User: What surface does this 71-residue minibinder cover on its target, a thiamine-binding protein domain-containing protein from Campylobacterales?

Target: MSLSVLVEFAMFPTSPDGRDGAGVSGGVSKIIDMIDKSGVPYKLTPMGTVFECGSMKDALGVIEKAYECLDDCERVYSSLKFDIRKDKSNRLTSKIASVEKTLGREVKH

Starting binder: GIPEIEREMRELLARIRASDDNEELMELQGEARERVMAATELGASEDEIDRLLAILQAAEAQTAANIAANN

A model of the two together, with the target as the first chain:
């Protein structure tokens, strides 16, 4: 019935061209902004960005849009990992909500 | 400089190989990635980036293997 596509990825420019203040950090920031505005559940981690989609097509679409943020760069490096589960949904969102609910009850605030 | 960054990344890889802590492994891989980004901002040549990416790819593979072994 449902599909959960959890993606962990990093993508950044590796060309030496350095741009007018928009270099590597500017490109990465543009990708994060795009993901935030897309509305997909996501989390920033030390290894990169984790997001969740309901289909492979949607997940790959987000990756394509991420590259479009860097399409003026001569060289880009990216790593991608997929954790795909059938009959699951909202793994990223529900895990966060469950932790908050548990902590609220345990702390008795 | 680029040679110092390369040295630091090799040290990060060695630490990844020795670690059995998933949170530490994730943080070390992130630090290795940040070093490639810094080298890029410093204007590293294509050959320098090739060498740094080889180290990063080794770090990524080792992190995944160690996390899998910990499960």
């Amino acid at each position: 019935m449902s599909l959960s596509v959890l993606v962990e990825f990093a993508m950044f420019p590796t060309s030496p061209d350095g741009r007018d203040g928009a270099g590597v950090s500017g490109g990465v920031s543009k990708i994060i902004d795009m993901i935030d505005k897309s509305g997909v559940p996501y989390k920033l981690t030390p290894m990169g960005t984790v997001f969740e989609c309901g289909s492979m097509k949607d997940a790959l679409g987000v990756i394509e849009k991420a590259y479009e943020c860097l399409d003026d760069c001569e060289r880009v490096y990216s790593s991608l990992k997929f954790d795909i589960r059938k009959d699951k949904s909202n793994r990223l969102t529900s895990k966060i909500a469950s932790v908050e609910k548990t902590l609220g009850r345990e702390v008795k605030h | 400089g680029i040679p110092e960054i390369e040295r630091e990344m090799r040290e990060l890889l060695a630490r990844i190989r020795a670690s059995d802590d998933n949170e530490e492994l994730m943080e070390l891989q992130g630090e290795a990635r940040e070093r490639v980004m810094a080298a890029t901002e410093l204007g590293a040549s294509e050959d320098e980036i090739d060498r740094l990416l080889a180290i990063l790819q080794a770090a990524e593979a080792q992190t995944a293997a160690n996390i899998a072994a910990n499960n």

Model: Its second helix covers a largely nonpolar patch formed by target Phe12, Val24, Pro46 and Met47. Its third helix lies across target Tyr77 and reaches target Arg75. All structures and binding changes here are computed, with none measured in a laboratory. Each mutant is compared with the parent, the best design so far.

User: Up, down, or flat: binding after Glu27→Asp + Glu41→Leu?

Model: Down, in the prediction. The shorter Asp27 only grazes target Pro46, where glutamate rested, while Leu41 keeps the contact with target Val24. Lost reach may matter, but either substitution could be responsible.

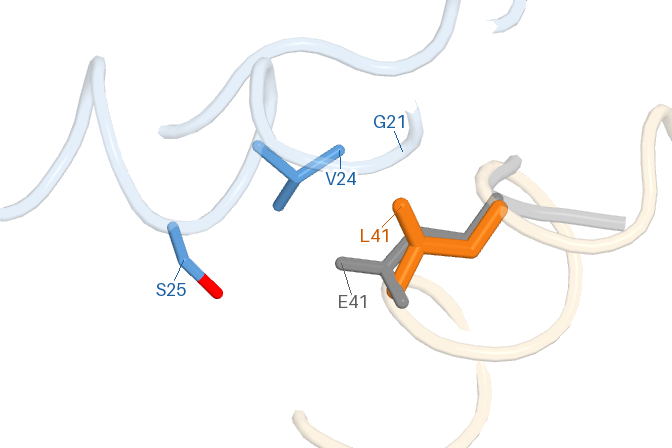
Glu41→Leu near target Gly21, Val24 and Ser25, with the old side chain gray, the new one orange and target residues blue. Each close-up shows one of several predicted models, with close polar atoms joined by dashes; a bond that most other predictions lack is treated as absent in the text.

User: Is Glu27→Gln + Glu46→His + Ile67→Met likely to make the binder stickier?

Model: Yes, it is predicted to be stickier, and becomes the parent. Glu46 hardly meets target Arg75, whereas His46 hydrogen-bonds to target Glu74 and Arg75, and binder Ile49 settles against that arginine. Gln27 eases off target Pro46 and Met67 just brushes target Met47, so histidine is the likeliest contributor, though it is not tested alone.

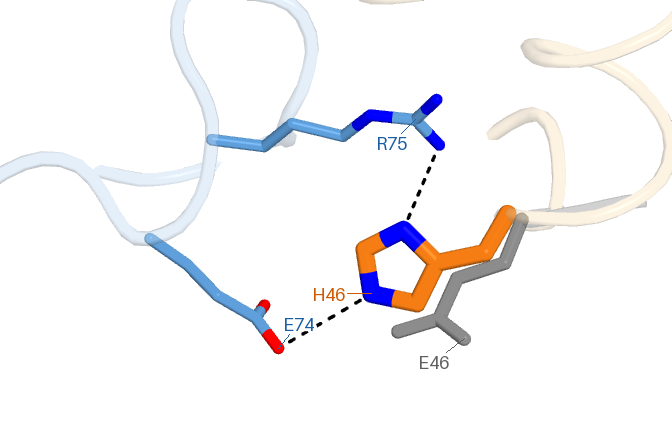
Glu46→His beside target Glu74 and Arg75.

User: How does Met26→Ile + Met37→Ile affect recognition of the target?

Model: Predicted recognition suffers. Ile26 keeps target Met47 and adds target Pro46, and Ile37 keeps target Phe12 and Val24, but binder Glu41 slips off that valine. Branched isoleucine may fit less easily than flexible methionine.

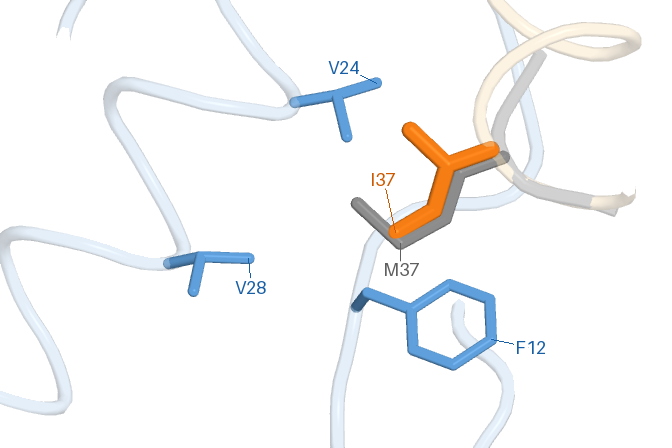
Met37→Ile near target Phe12, Val24 and Val28.

User: Does Thr40→Leu + Ile49→Glu tighten or loosen the modelled complex?

Model: It loosens it greatly, and no reliable arrangement is predicted. In the parent, Thr40 sits against target Thr14, Ser15 and Val24, and Ile49 against target Thr14 and Arg75. Added bulk and charge may both disturb this packing.

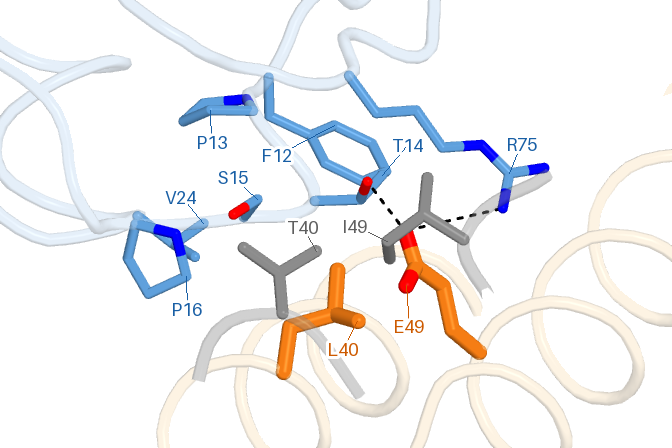
Thr40→Leu + Ile49→Glu near target Thr14, Ser15, Val24 and Arg75.

User: Explain what Ile49→Ala + Leu56→Phe + Glu60→Leu does to binding.

Model: It severely impairs predicted binding. Leu60 cannot make glutamate's hydrogen bond to target Tyr77, and Ala49 scarcely reaches target Thr14 and Arg75. Phe56 keeps the tyrosine contact and adds target Phe12, apparently too little compensation.

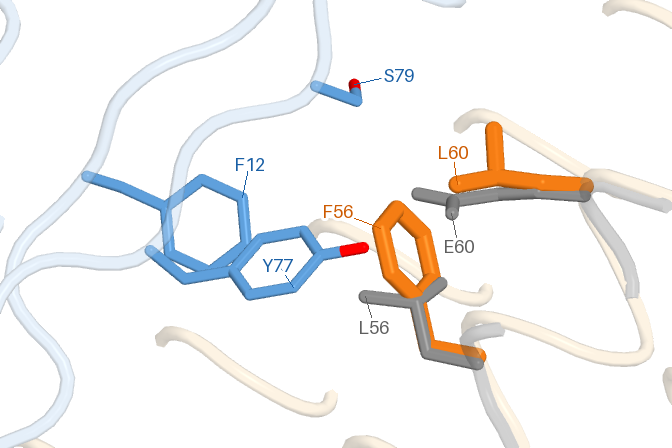
Glu60→Leu + Leu56→Phe near target Phe12, Tyr77 and Ser79.

User: Does Thr40→Leu + His46→Lys weaken the interaction?

Model: Yes, the computed interaction weakens. Leu40 adds target Pro16, but Lys46 loses histidine's hydrogen bonds and brings positive charge near target Arg75. Binder Arg33 gains a salt bridge to target Glu8, while binder Met26 and Gln29 leave target Met47.

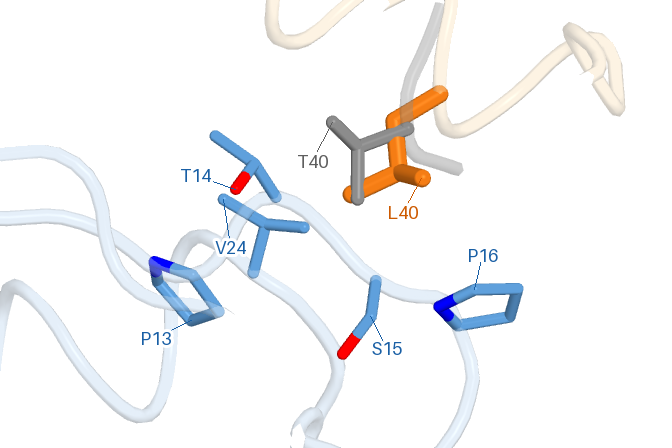
Thr40→Leu near target Thr14, Ser15, Pro16 and Val24.

User: Up, down, or flat after Ile49→Gly + Leu53→Gln?

Model: Predicted binding is far down, with no dependable placement of the binder. Glycine removes the side chain lying against target Thr14 and Arg75, and polar glutamine replaces the leucine on target Tyr77. Lost hydrophobic packing is a plausible cause, and glycine may also destabilise the third helix.

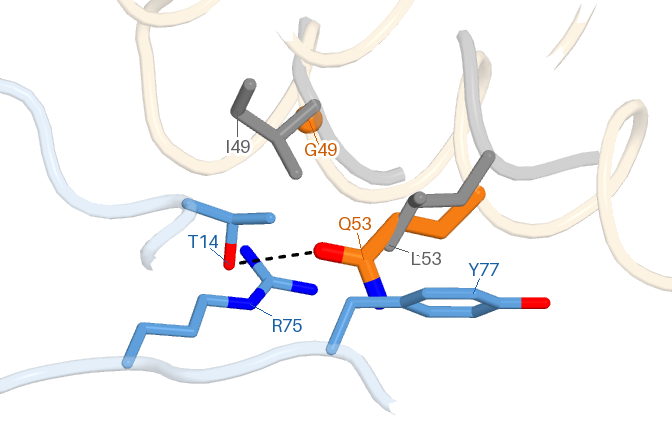
Leu53→Gln + Ile49→Gly near target Thr14, Arg75 and Tyr77.

User: Is Gly30→Leu + His46→Glu likely to make it stickier?

Model: No, it is expected to be less sticky. Leu30 rests on target Pro46, which glycine only skims, but restoring Glu46 gives up the hydrogen bonds to target Glu74 and Arg75. That loss probably outweighs the packing.

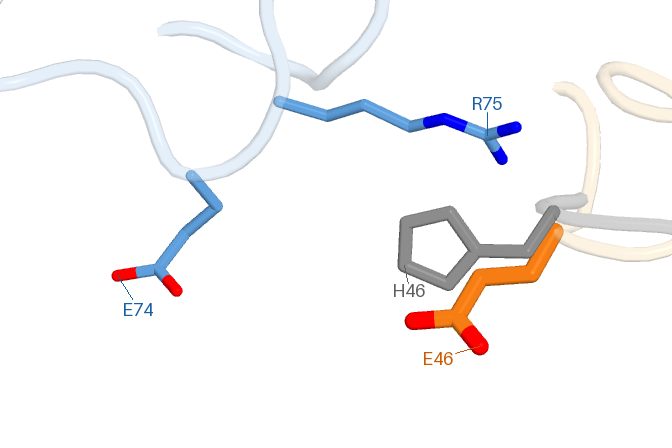
His46→Glu beside target Glu74 and Arg75.

User: What happens to recognition with Gln29→Val + Asp50→Trp?

Model: Modelled recognition suffers badly, and the binder's position becomes uncertain. The parent's Gln29 lies on target Met47, and its Asp50 forms a salt bridge with target Arg75. Bulky, neutral tryptophan cannot replace that pairing, which may explain part of the drop.

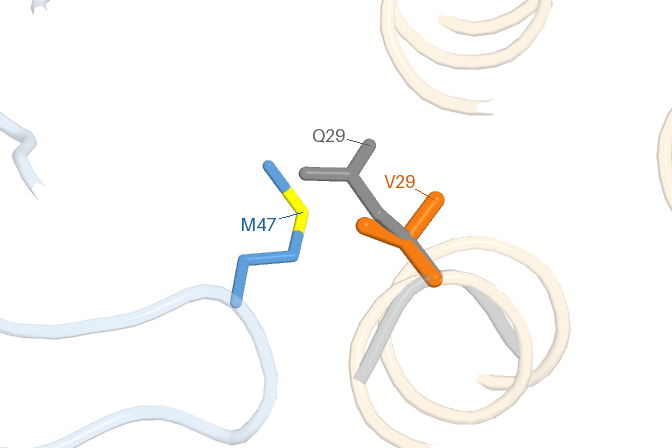
Gln29→Val near target Met47, overlaid on the parent's pose.

User: Does Glu60→Asp + Ala64→Leu tighten or loosen the complex?

Model: It loosens the modelled complex. Asp60 leaves target Tyr77 for a salt bridge with target Lys81, which Leu64 also contacts. The charge is unchanged, suggesting that glutamate's reach to the tyrosine matters.

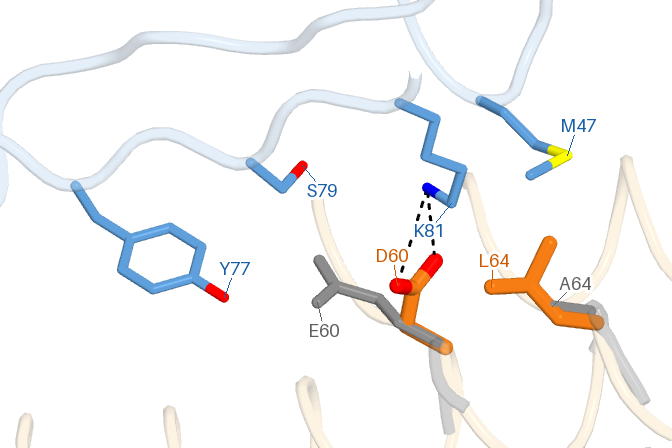
Glu60→Asp + Ala64→Leu near target Met47, Tyr77, Ser79 and Lys81.

User: Explain what Glu60→Val + Met67→Ile does.

Model: It greatly impairs computed binding. Neither new residue holds a lasting contact. Since Met67 only brushes target Met47 in the parent, losing Glu60's hydrogen bond and packing with target Tyr77 seems the larger cost.

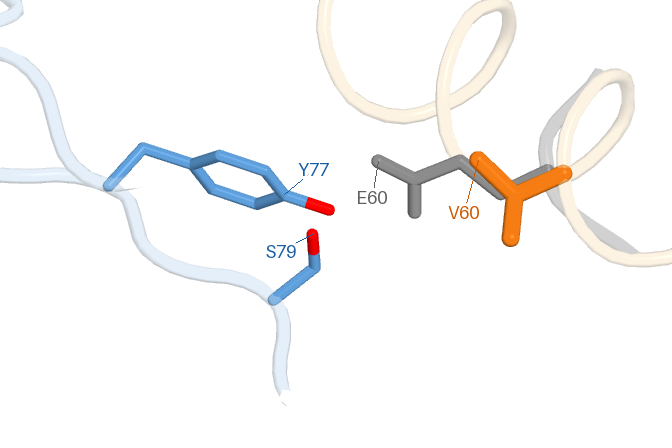
Glu60→Val near target Tyr77 and Ser79.

User: Does Arg33→Asn + Glu34→Met weaken the interaction?

Model: No, the predicted interaction tightens, and both substitutions carry forward. On the second helix, Asn33 retains arginine's contact with target Phe12 and its hydrogen bond to the target Met47 backbone, but drops the bond to target Pro46. Binder position 34 stays off the target. The contacts do not explain the gain.

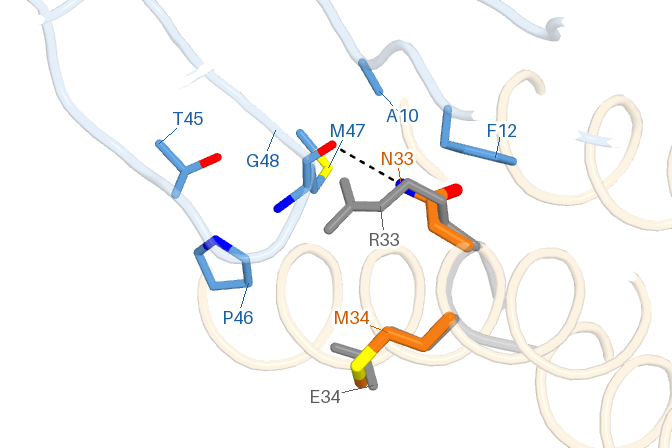
Arg33→Asn + Glu34→Met near target Phe12, Pro46 and Met47.

User: Up, down, or flat after Leu56→Ile + Met67→Tyr?

Model: Sharply down, as modelled. Ile56 still meets target Tyr77, but binder Gln57 no longer does, and Tyr67 loses methionine's faint touch on target Met47. Branching near the backbone may shift the third helix, though these modest changes hardly explain so large a fall.

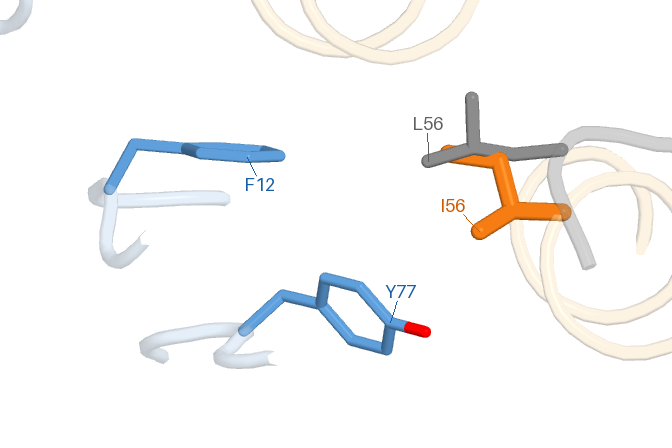
Leu56→Ile near target Phe12 and Tyr77.

User: Would Thr40→Gln + Asp50→Glu + Thr63→Ile make it stickier?

Model: No, it is predicted to be much less sticky. Gln40 gains hydrogen bonds to target Ser15 and Arg19, Glu50 keeps the bridge to target Arg75, and Ile63 loses a marginal contact with target Met47. However, binder His46 loses its hydrogen bonds, perhaps because the longer side chains displace it.

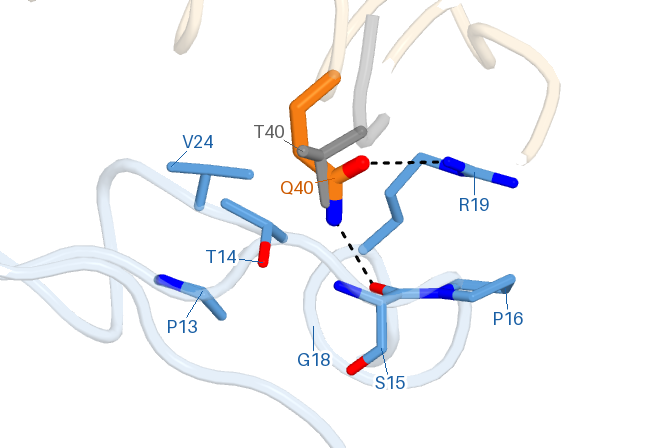
Thr40→Gln near target Thr14, Ser15, Arg19 and Val24.

User: How does Asp50→Arg + Ala64→Phe affect recognition?

Model: Computed recognition suffers greatly. Phe64 leans on target Lys81, which alanine hardly reaches, but Arg50 forfeits the salt bridge and probably repels target Arg75. Binder His46 also loses part of its hydrogen bonding.

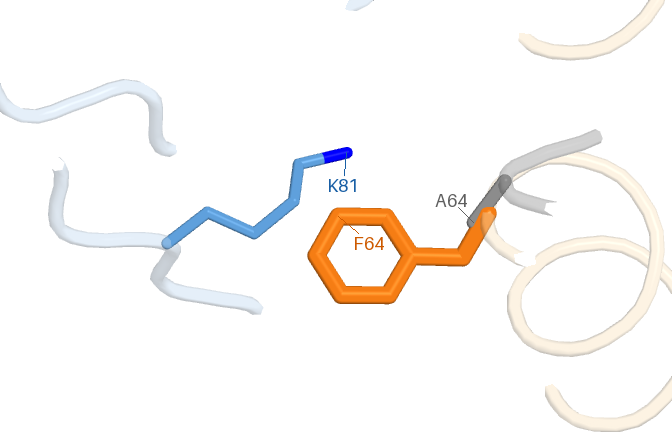
Ala64→Phe beside target Lys81.

User: Does Met26→Arg + Ala64→Asp tighten or loosen the complex?

Model: It tightens the modelled complex, making this mutant the parent. Arg26 lies on target Met47 as methionine does, while Asp64 turns a glancing contact with target Lys81 into a salt bridge. Charge pairing plausibly helps, though the two substitutions are not separated.

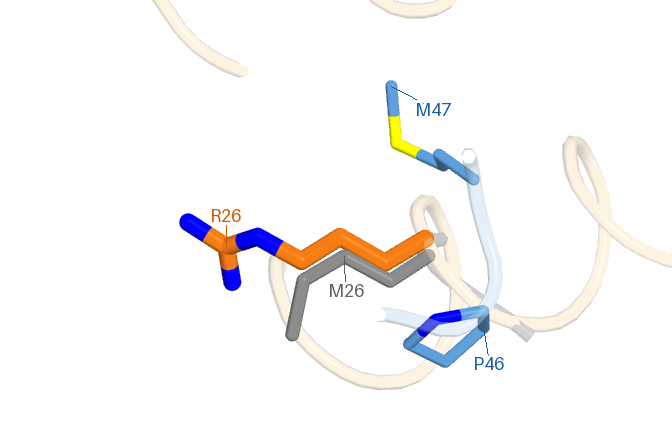
Met26→Arg near target Pro46 and Met47.

User: Explain what Thr40→Ile + Ala44→Leu + Asp50→Asn does.

Model: It strongly impairs predicted binding. Ile40 trades target Ser15 for target Phe12 and Pro16, and Leu44, in a binder loop, stays clear. Neutral Asn50 reduces the bridge with target Arg75 to a hydrogen bond, and binder His46 loses its bond to target Glu74. Weakening this polar cluster may be the main cost.

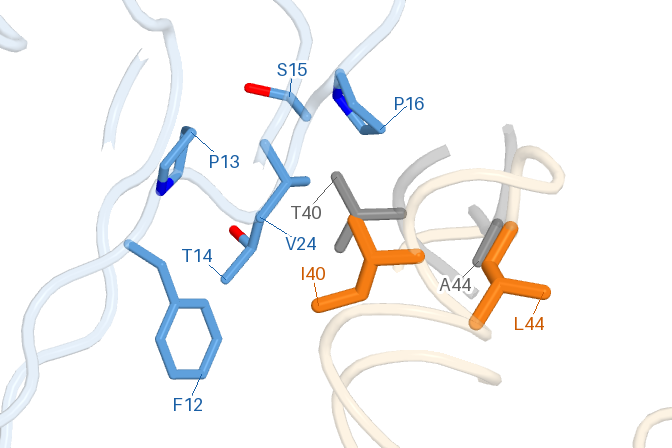
Thr40→Ile + Ala44→Leu near target Phe12, Thr14, Pro16 and Val24.

User: Does Glu41→Arg + His46→Ala weaken the interaction?

Model: Yes, it is expected to weaken. Arg41 still touches target Val24 but lacks glutamate's hydrogen bond to its backbone, and little Ala46 loses the bonds to target Glu74 and Arg75. Both losses could contribute.

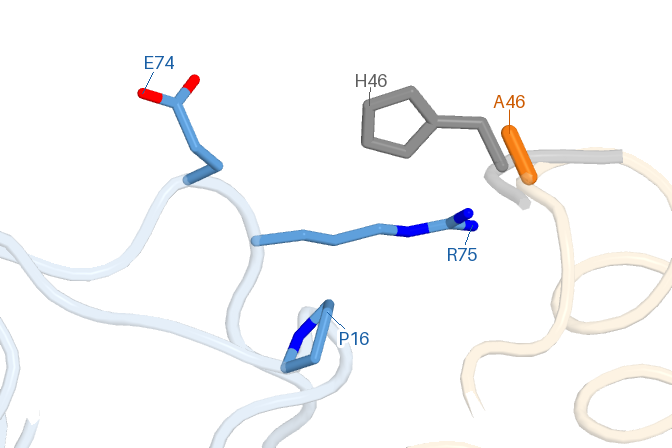
His46→Ala near target Pro16, Glu74 and Arg75.

User: Up, down, or flat after Ala44→Ser + Leu53→Pro?

Model: Far down, in the prediction. Ser44 now grazes target Pro16 and Pro53 keeps target Tyr77, but binder His46 loses its bonds to target Arg75, and binder Glu41 its packing against target Val24. Proline lacks a backbone amide hydrogen and probably distorts the third helix.

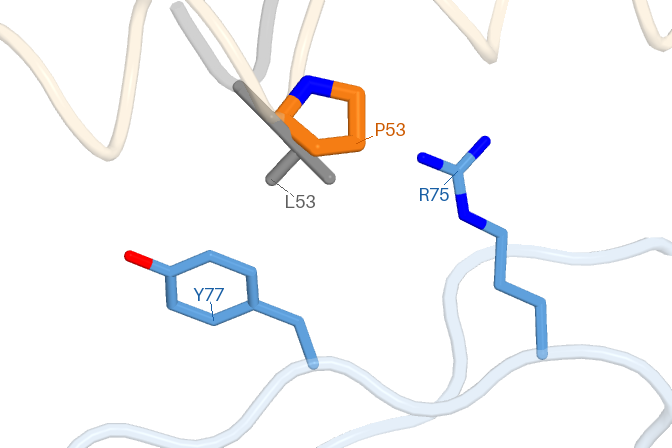
Leu53→Pro near target Arg75 and Tyr77.

User: Which design is best overall?

Model: The one carrying Met26→Arg + Glu27→Gln + Arg33→Asn + Glu34→Met + Glu46→His + Ala64→Asp + Ile67→Met. It is predicted to bind far better than the start, with a confidently modelled interface.

Final binder: GIPEIEREMRELLARIRASDDNEELRQLQGEANMRVMAATELGASHDEIDRLLAILQAAEAQTDANMAANN

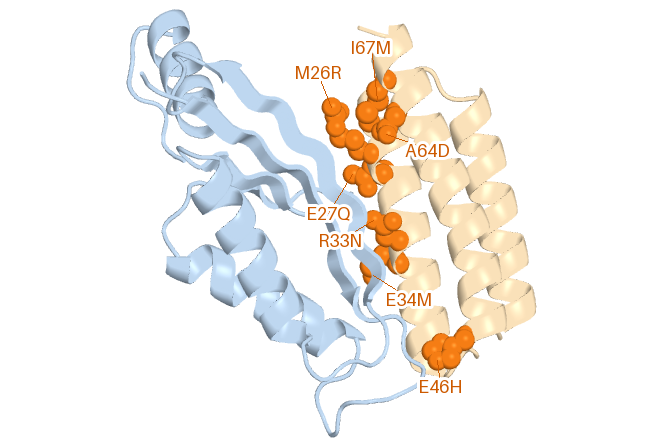
The final complex, with the target pale blue, the binder pale orange and side chains that differ from the start as orange spheres.

User: What does this target want from a binder?

Model: The predictions favor a third helix matched to the target's polar groups: His46 for target Glu74 and Arg75, Asp50 for that same arginine, Glu60 for target Tyr77 and Asp64 for target Lys81. Between them, they favor nonpolar packing, with Ile49 on target Thr14 and Arg75, and Leu53 and Leu56 on the tyrosine.

On the second helix, they favor Asn33 bonding to the target Met47 backbone, Val36 and Met37 covering target Phe12, and compact Thr40 beside target Thr14 and Ser15.

Every mutant combines substitutions, so these individual preferences are inferences. The predictions argue against enlarging binder position 40, replacing His46, Asp50 or Glu60, even conservatively, and putting glycine or proline in the third helix. Extra packing does not appear to repay the loss of those polar contacts.